# Fitting a minibinder to a helix-turn-helix domain

A binder for this site has to cover exposed leucine, methionine and aromatic side chains while accommodating the serines, asparagines and lysines among them. Burying greasy surface can pay, but stranding a polar group without a partner costs energy.

The target is an AraC/XylS-type helix-turn-helix domain from a Paenibacillus protein, and the binder is a helical chain of 90 residues. Every structure and binding effect described here is computed, not measured.

Target sequence: MAAELHFSPNYLSKLFKEQMGMAIIEYTNNKRLEEARALLGLPSLTIEDVSKQTGFNYPSYFIAMFKKKYGLTPLQYRMQTKL

Starting binder: SEAEELDRIMGQFEQRVKEAETDIELFGIFNAALTVLEASVKHGVESAAVERGLRDLRRLIRENIKDEDADVREAFLRDVGKIMEKLNAR

The two are predicted to dock like this:
């Protein structure tokens, strides 16, 4: 009944549904965060570099998820391990 | 229209933010919203509709990320700003 109204705009609705598939995202994020923690040991990589290299599209989400998992931001973690 | 679809989707994001029970869920919703809004810029959705969506997302971030996570909140606001810059550069 509303098919004509949504023929072209289905892209955004499909993208919305894909992005809200949270269970798969959680598993993938945990593995990515473990890799990121290892990469934070490389002083030549910026926080944004680490985020990008571990597959996070946005530094904000990387920072948020890292802090949630480890209790501190990627930058704080890096600074703590510089002894 | 794509503008109307974006407005509807942003309303759904707001509803999901209200229903979120954990920070992980909340941050995932914001990440999804960034993805949809950036895709909207690239897909050519009307600038006014994308601006509305960006302002709505900014408001939701400010209202729902606690002060103990001010660093996370500011990071999300920075990424919203980057999408706004891409919109203005179209």
């Amino acid at each position: 009944m509303a098919a004509e109204l949504h023929f072209s705009p289905n892209y955004l609705s499909k993208l919305f549904k894909e992005q809200m598939g949270m269970a798969i995202i959680e598993y993938t994020n945990n593995k990515r965060l473990e890799e990121a923690r290892a990469l934070l040991g490389l002083p030549s990589l910026t926080i944004e570099d680490v985020s990008k290299q571990t597959g996070f599209n946005y530094p904000s989400y990387f920072i948020a998820m890292f802090k949630k998992k480890y209790g501190l931001t990627p930058l704080q973690y890096r600074m703590q391990t510089k002894l | 229209s794509e503008a109307e679809e974006l407005d509807r989707i942003m309303g759904q994001f707001e509803q999901r933010v209200k229903e979120a029970e954990t920070d992980i869920e909340l941050f995932g919703i914001f990440n999804a919203a960034l993805t949809v809004l950036e895709a909207s810029v690239k897909h050519g959705v009307e600038s006014a509709a994308v601006e509305r969506g960006l302002r709505d997302l900014r408001r939701l971030i400010r209202e729902n990320i606690k002060d103990e996570d001010a660093d996370v909140r500011e990071a999300f606001l920075r990424d919203v700003g980057k999408i706004m810059e891409k919109l203005n550069a179209r």

Each variant is built on the baseline, the best design so far, and compared with it. Mutations are always in the binder, and target residues are labelled as such.

## E to P at position 2, A to I at position 75

Is this pair predicted to make the binder less effective?

Result: Yes, much less. Position 2, in helix 1, only grazes the target either way. In helix 4, I75 keeps alanine's contact with target S60 and adds target I63, but E38 stops packing against target Y58 and E68 loses its backbone hydrogen bond to target K67. Crowding or proline's effect on the helix could be responsible.

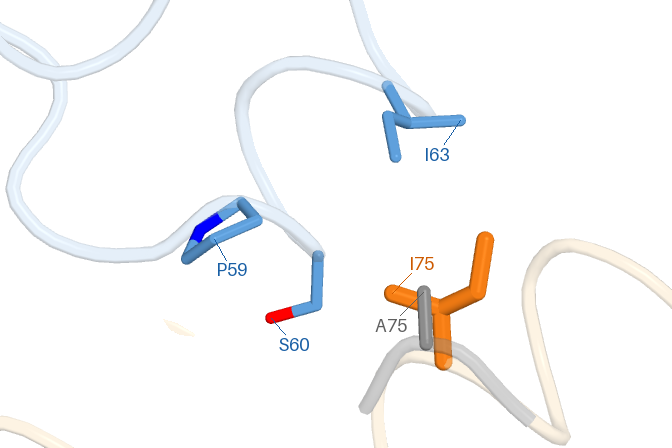
Position 75 changes from A (gray, old) to I (orange, new) beside target P59, S60 and I63 (blue). The close-ups each come from a single predicted structure, whose polar contacts are dashed; the text goes by what most predictions agree on, which may be fewer bonds.

## S to D at position 1, R to M at position 8

Is this variant a stronger predicted binder than the baseline?

Result: No, about equivalent. The N-terminal residue makes no lasting contact in either form. M8, in helix 1, gives up arginine's hydrogen bond to target S13, suggesting that this bond is dispensable.

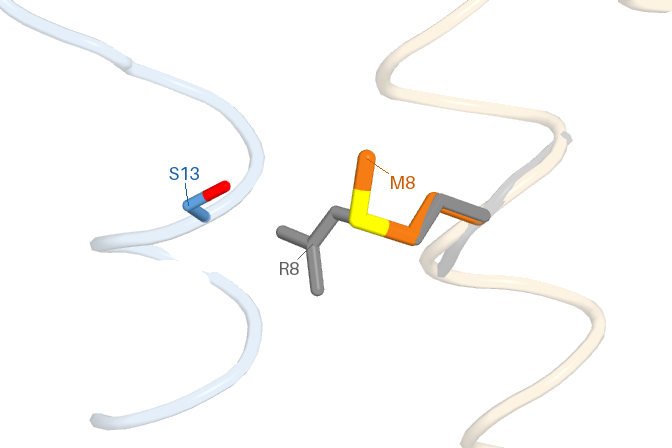
R to M at position 8, with target S13.

## F to K at position 27

What's the likely effect on binding?

Result: Likely a large loss. F27, in helix 2, rests against target Y61, A64 and M65, whereas the lysine variant has no reliably modelled pose. A charged chain is probably a poor substitute for a ring on this hydrophobic patch.

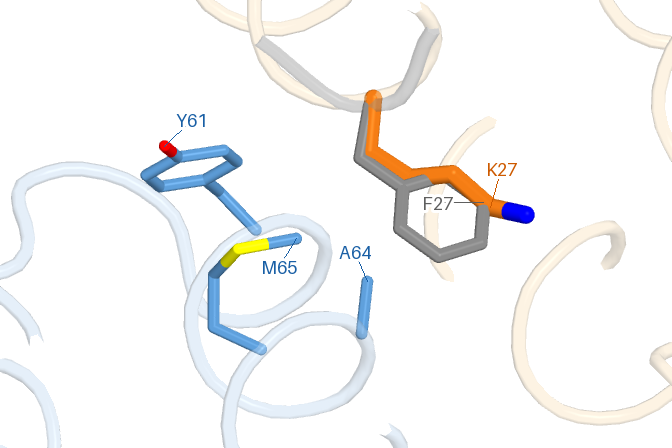
F to K at position 27, with target Y61, A64 and M65.

## E to W at position 68

Does tryptophan reduce predicted binding?

Result: Yes. This loop residue hydrogen-bonds to target K67 through the backbone both before and after, so the contacts don't explain the decline.

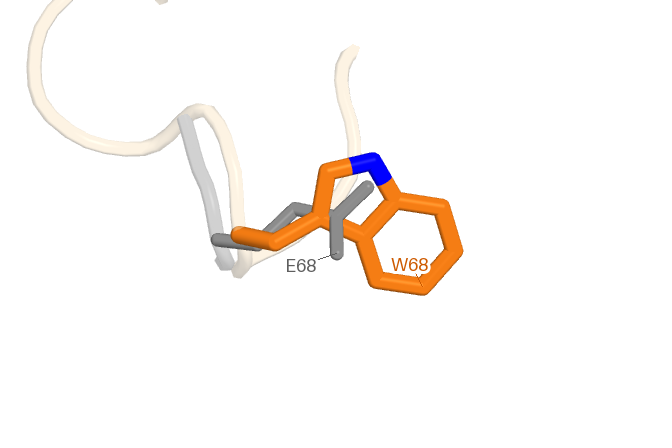
E to W at position 68, with no target residue near enough to draw.

## N to V at position 31, L to K at position 34

Is this variant expected to bind more strongly?

Result: No, far more weakly. In the baseline's helix 2, N31 lies against target Y61, while L34 packs against target Y58 and makes a backbone hydrogen bond to it. The variant cannot be placed with confidence, and either mutation could be the cause.

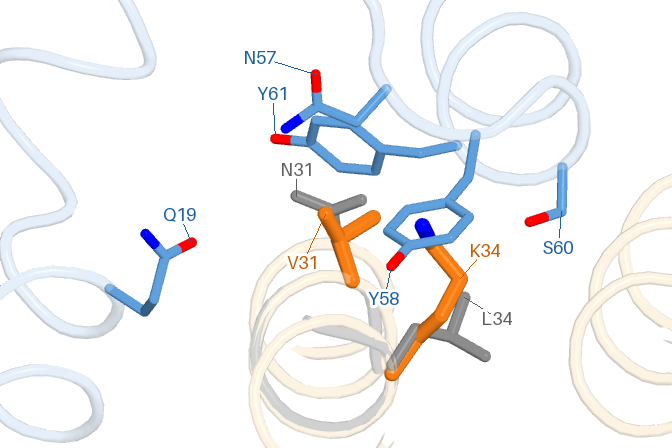
N to V at position 31 and L to K at position 34, overlaid on the baseline pose with target Q19, N57, Y58, S60 and Y61.

## T to S at position 35, D to E at position 71

How is binding likely to respond?

Result: Likely no real change. In helix 2, S35 loses threonine's packing against target L15 and Q19 and merely brushes target Y58. In helix 4, E71 preserves the salt bridge to target K67, so either acid seems able to reach it.

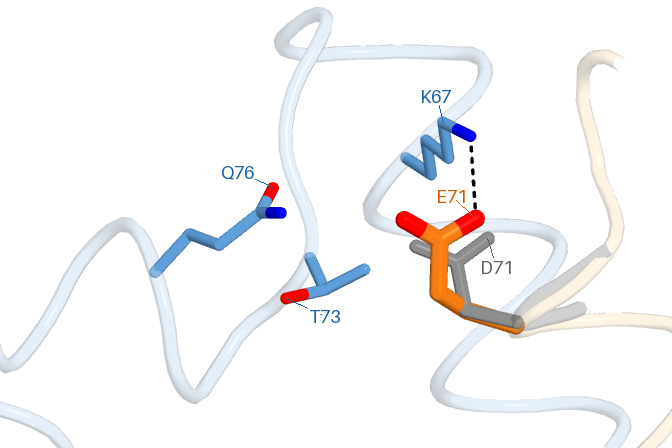
D to E at position 71, with target K67, T73 and Q76.

## L to Q at position 34

Does glutamine make the binder less effective in the prediction?

Result: No, more effective, and this variant becomes the baseline. Q34 keeps leucine's packing and backbone hydrogen bond with target Y58 and adds a hydrogen bond to target S60. Glutamine plausibly suits the spot because its stem can lie along the ring while its amide reaches a hydroxyl.

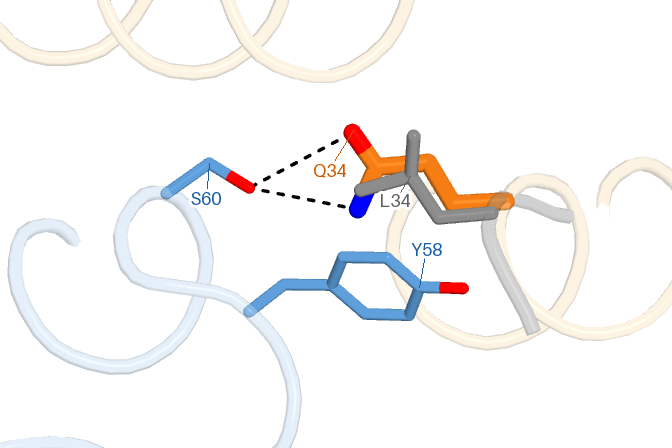
L to Q at position 34, with target Y58 and S60.

## E to I at position 5

Is the isoleucine variant a stronger predicted binder?

Result: No, weaker. E5, in helix 1, hydrogen-bonds to target S13. I5 touches target P9 instead, and R8 also loses its bond to that serine. The new hydrophobic contact apparently cannot replace the polar ones.

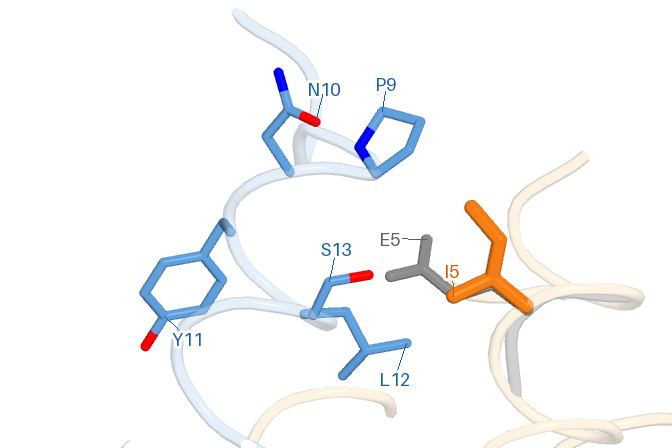
E to I at position 5, with target P9 through S13.

## N to Y at position 31, H to V at position 43

What's the likely effect of this pair?

Result: Likely a large loss in binding. Y31 still meets target Y61, and adds packing against target Y58 and a hydrogen bond to target N57. Farther along helix 2, V43 keeps target Y11 and trades target H6 for F7. These contacts explain neither the drop nor which mutation causes it.

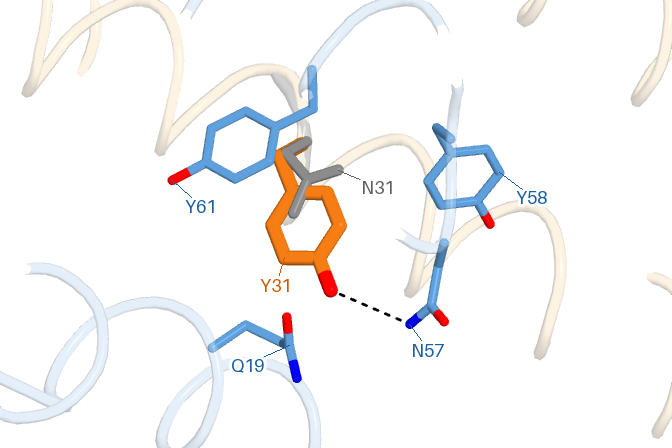
N to Y at position 31, with target Q19, N57, Y58 and Y61.

## E to P at position 2, A to K at position 75

Does this pair weaken modelled binding?

Result: Yes, greatly. E2 only skims the target and A75 sits against target S60, but with both replaced no dependable pose emerges. Both variants containing P2 also enlarge position 75, so the two effects remain entangled.

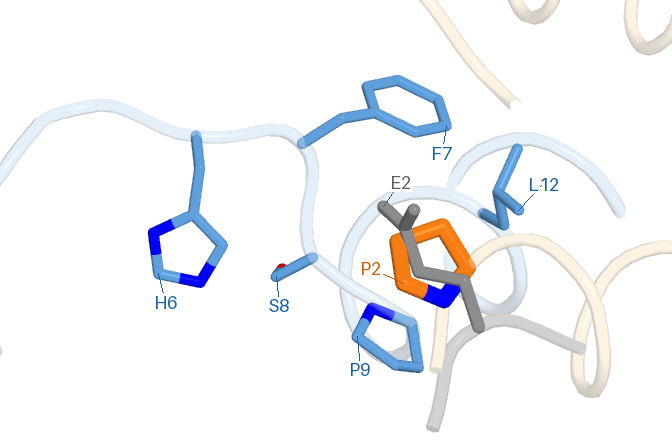
E to P at position 2, with target H6, F7, S8, P9 and L12.

## Q to Y at position 34

Is the tyrosine variant predicted to bind better?

Result: No, worse. Y34 packs against target Y58 and S60 and still hydrogen-bonds to the serine, but the backbone bond to target Y58 disappears. D79 also stops packing against that tyrosine, and E68 loses its bond to target K67. The rigid ring may shift the binder's seating.

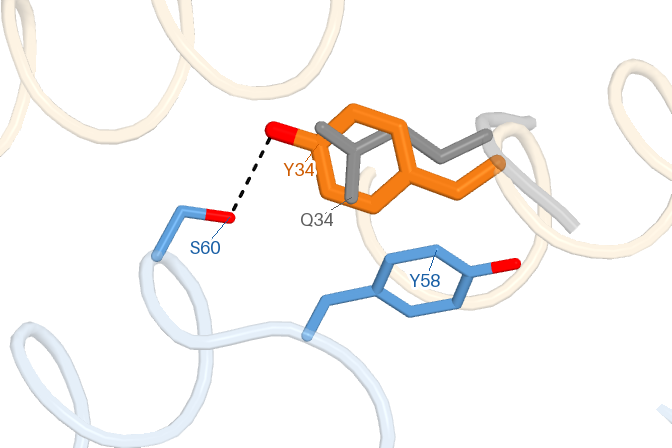
Q to Y at position 34, with target Y58 and S60.

## I to T at position 24

What is this mutation likely to do?

Result: Likely reduce binding. I24, early in helix 2, packs against target M65 and K68, while T24 reaches only the methionine. The smaller, more polar residue probably covers this surface less well.

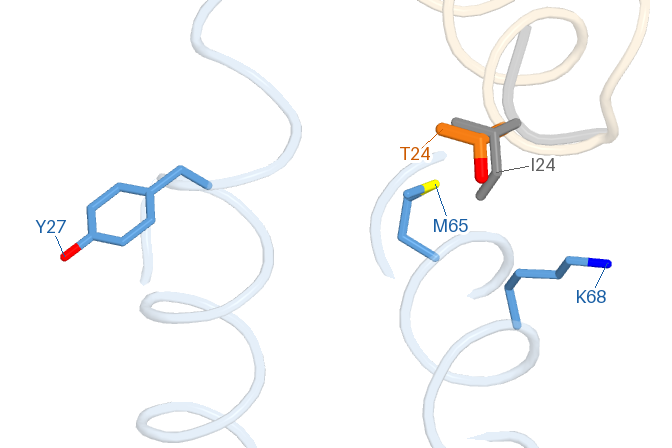
I to T at position 24, with target Y27, M65 and K68.

## E to L at position 5

Does leucine lower predicted binding?

Result: Yes. L5 finds no stable contact, and both positions 5 and 8 lose their hydrogen bonds to target S13. H43 also leaves target Y11, hinting that this end of the interface loosens.

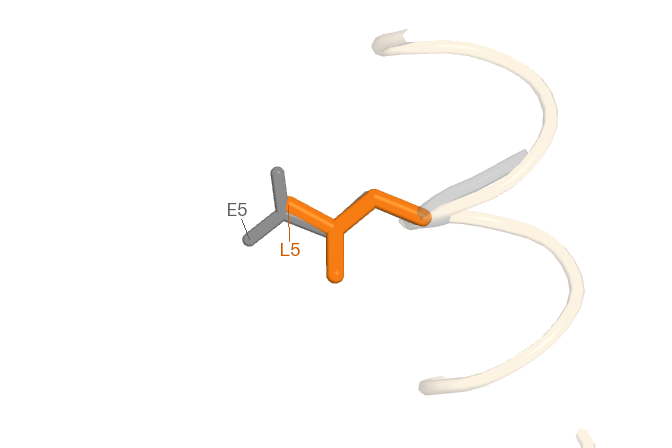
E to L at position 5, with the old binder overlaid on the new pose and no target residue near enough to draw.

## E to Y at position 5

Is this variant expected to outbind the baseline?

Result: No, it is weaker. Y5 makes no lasting contact, and the same links to target S13 and Y11 vanish, although N31 and T35 gain hydrogen bonds to target N57. All three replacements for E5 lose the serine, suggesting that glutamate anchors helix 1 there.

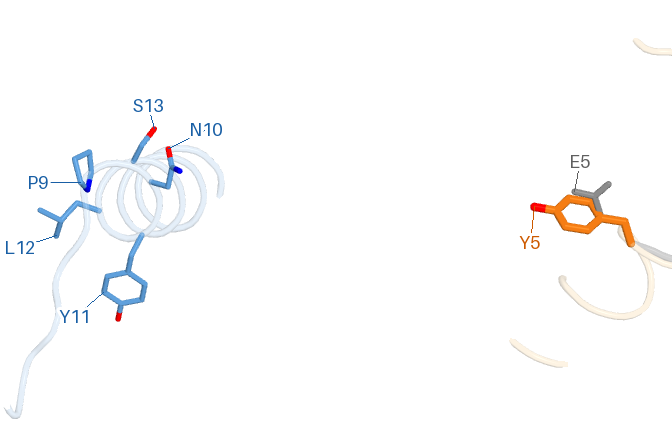
E to Y at position 5, with target P9 through S13.

## A to F at position 75

What's the likely effect of phenylalanine here?

Result: Likely a loss in binding. F75 adds target I63 to its contact with target S60, but E68 loses its bond to target K67, and D71 stops packing against target K67 and T73. With position 2 untouched, this suggests that bulk at 75 itself unsettles the neighbouring contacts.

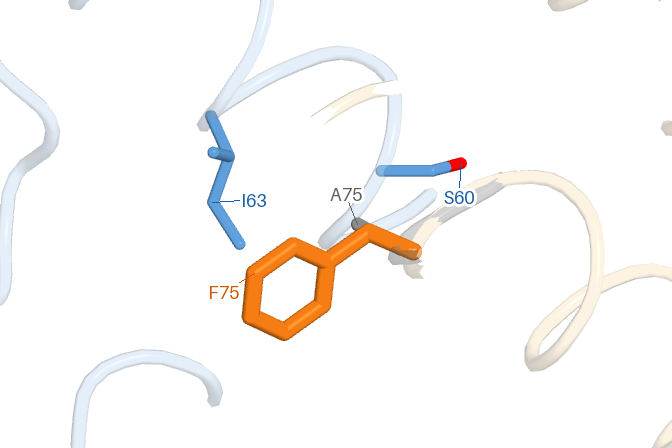
A to F at position 75, with target S60 and I63.

## E to D at position 38, D to S at position 71

Do these mutations make for a less effective predicted binder?

Result: Yes. D38, in helix 2, keeps glutamate's packing and hydrogen bond with target Y58, but S71 forfeits the salt bridge to target K67. V72 picks up that lysine, while Q34's backbone bond and D79's packing with target Y58 are lost. The missing charge is a plausible cause, though it is not isolated.

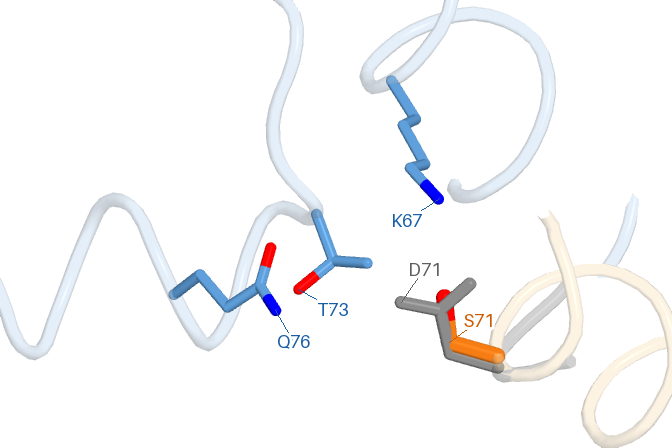
D to S at position 71, with target K67, T73 and Q76.

## F to M at position 27

Is the methionine variant stronger in the prediction?

Result: No, far weaker. M27 retains target Y61 and A64 and reaches target M65, which I24 no longer touches. Since lysine also fares badly, the patch seems to need the flat ring, not just a hydrophobic chain.

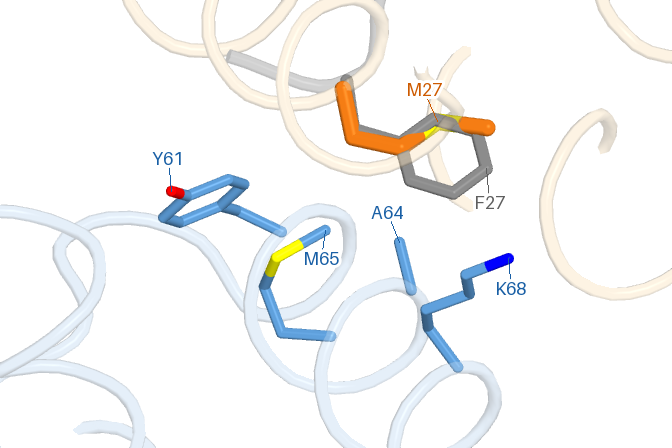
F to M at position 27, with target Y61, A64, M65 and K68.

## R to T at position 8, H to R at position 43

How are these mutations likely to affect binding?

Result: Likely a gain, and both enter the baseline. T8 drops the hydrogen bond to target S13, and R43 keeps target Y11 while releasing target H6. Elsewhere, E5 gains packing against target N10, and N31 and T35 hydrogen-bond to target N57. A subtle reseating may help, but neither mutation can take the credit alone.

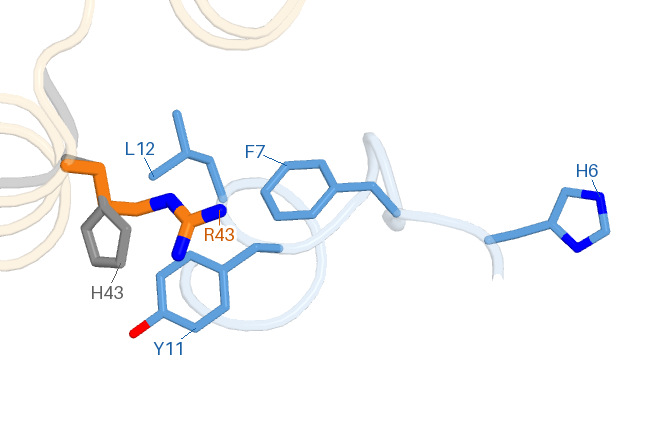
H to R at position 43, with target H6, F7, Y11 and L12.

## What this target wants

The best design carries R to T at position 8, L to Q at position 34 and H to R at position 43. It has a confidently modelled interface and is predicted to bind far better than the start.

Final binder: SEAEELDTIMGQFEQRVKEAETDIELFGIFNAAQTVLEASVKRGVESAAVERGLRDLRRLIRENIKDEDADVREAFLRDVGKIMEKLNAR

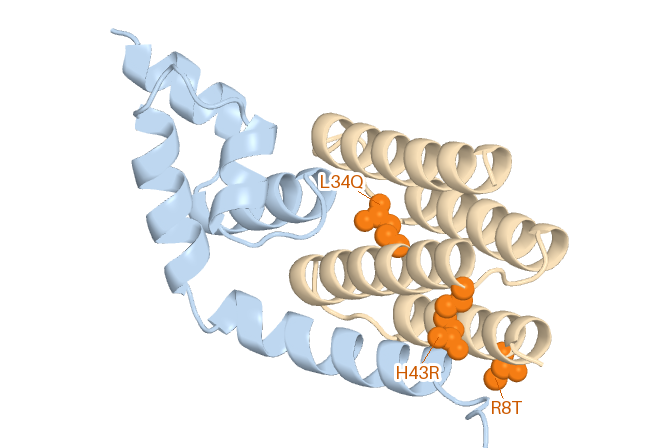
The final complex, with the target pale blue, the binder pale orange and the changed side chains as orange spheres.

The predictions favor an aromatic F27 against target Y61 and A64, with hydrophobic I24 beside it. Binder I9, F13 and V36 cover target F16, though none of them is varied here.

Among polar contacts, they favor E5 at target S13, Q34 spanning target Y58 and S60, and probably an acid at 71 facing target K67. T8 and R43 are supported only as a pair, and N31 is prudent to keep, although it is only ever replaced alongside another mutation.

They argue against hydrophobic replacements for E5, flexible chains at 27, and large rings at 34, 68 or 75. Alanine remains the preferred residue at 75, and proline at 2 is suspect. On this surface, an added contact is often not worth the ones it displaces.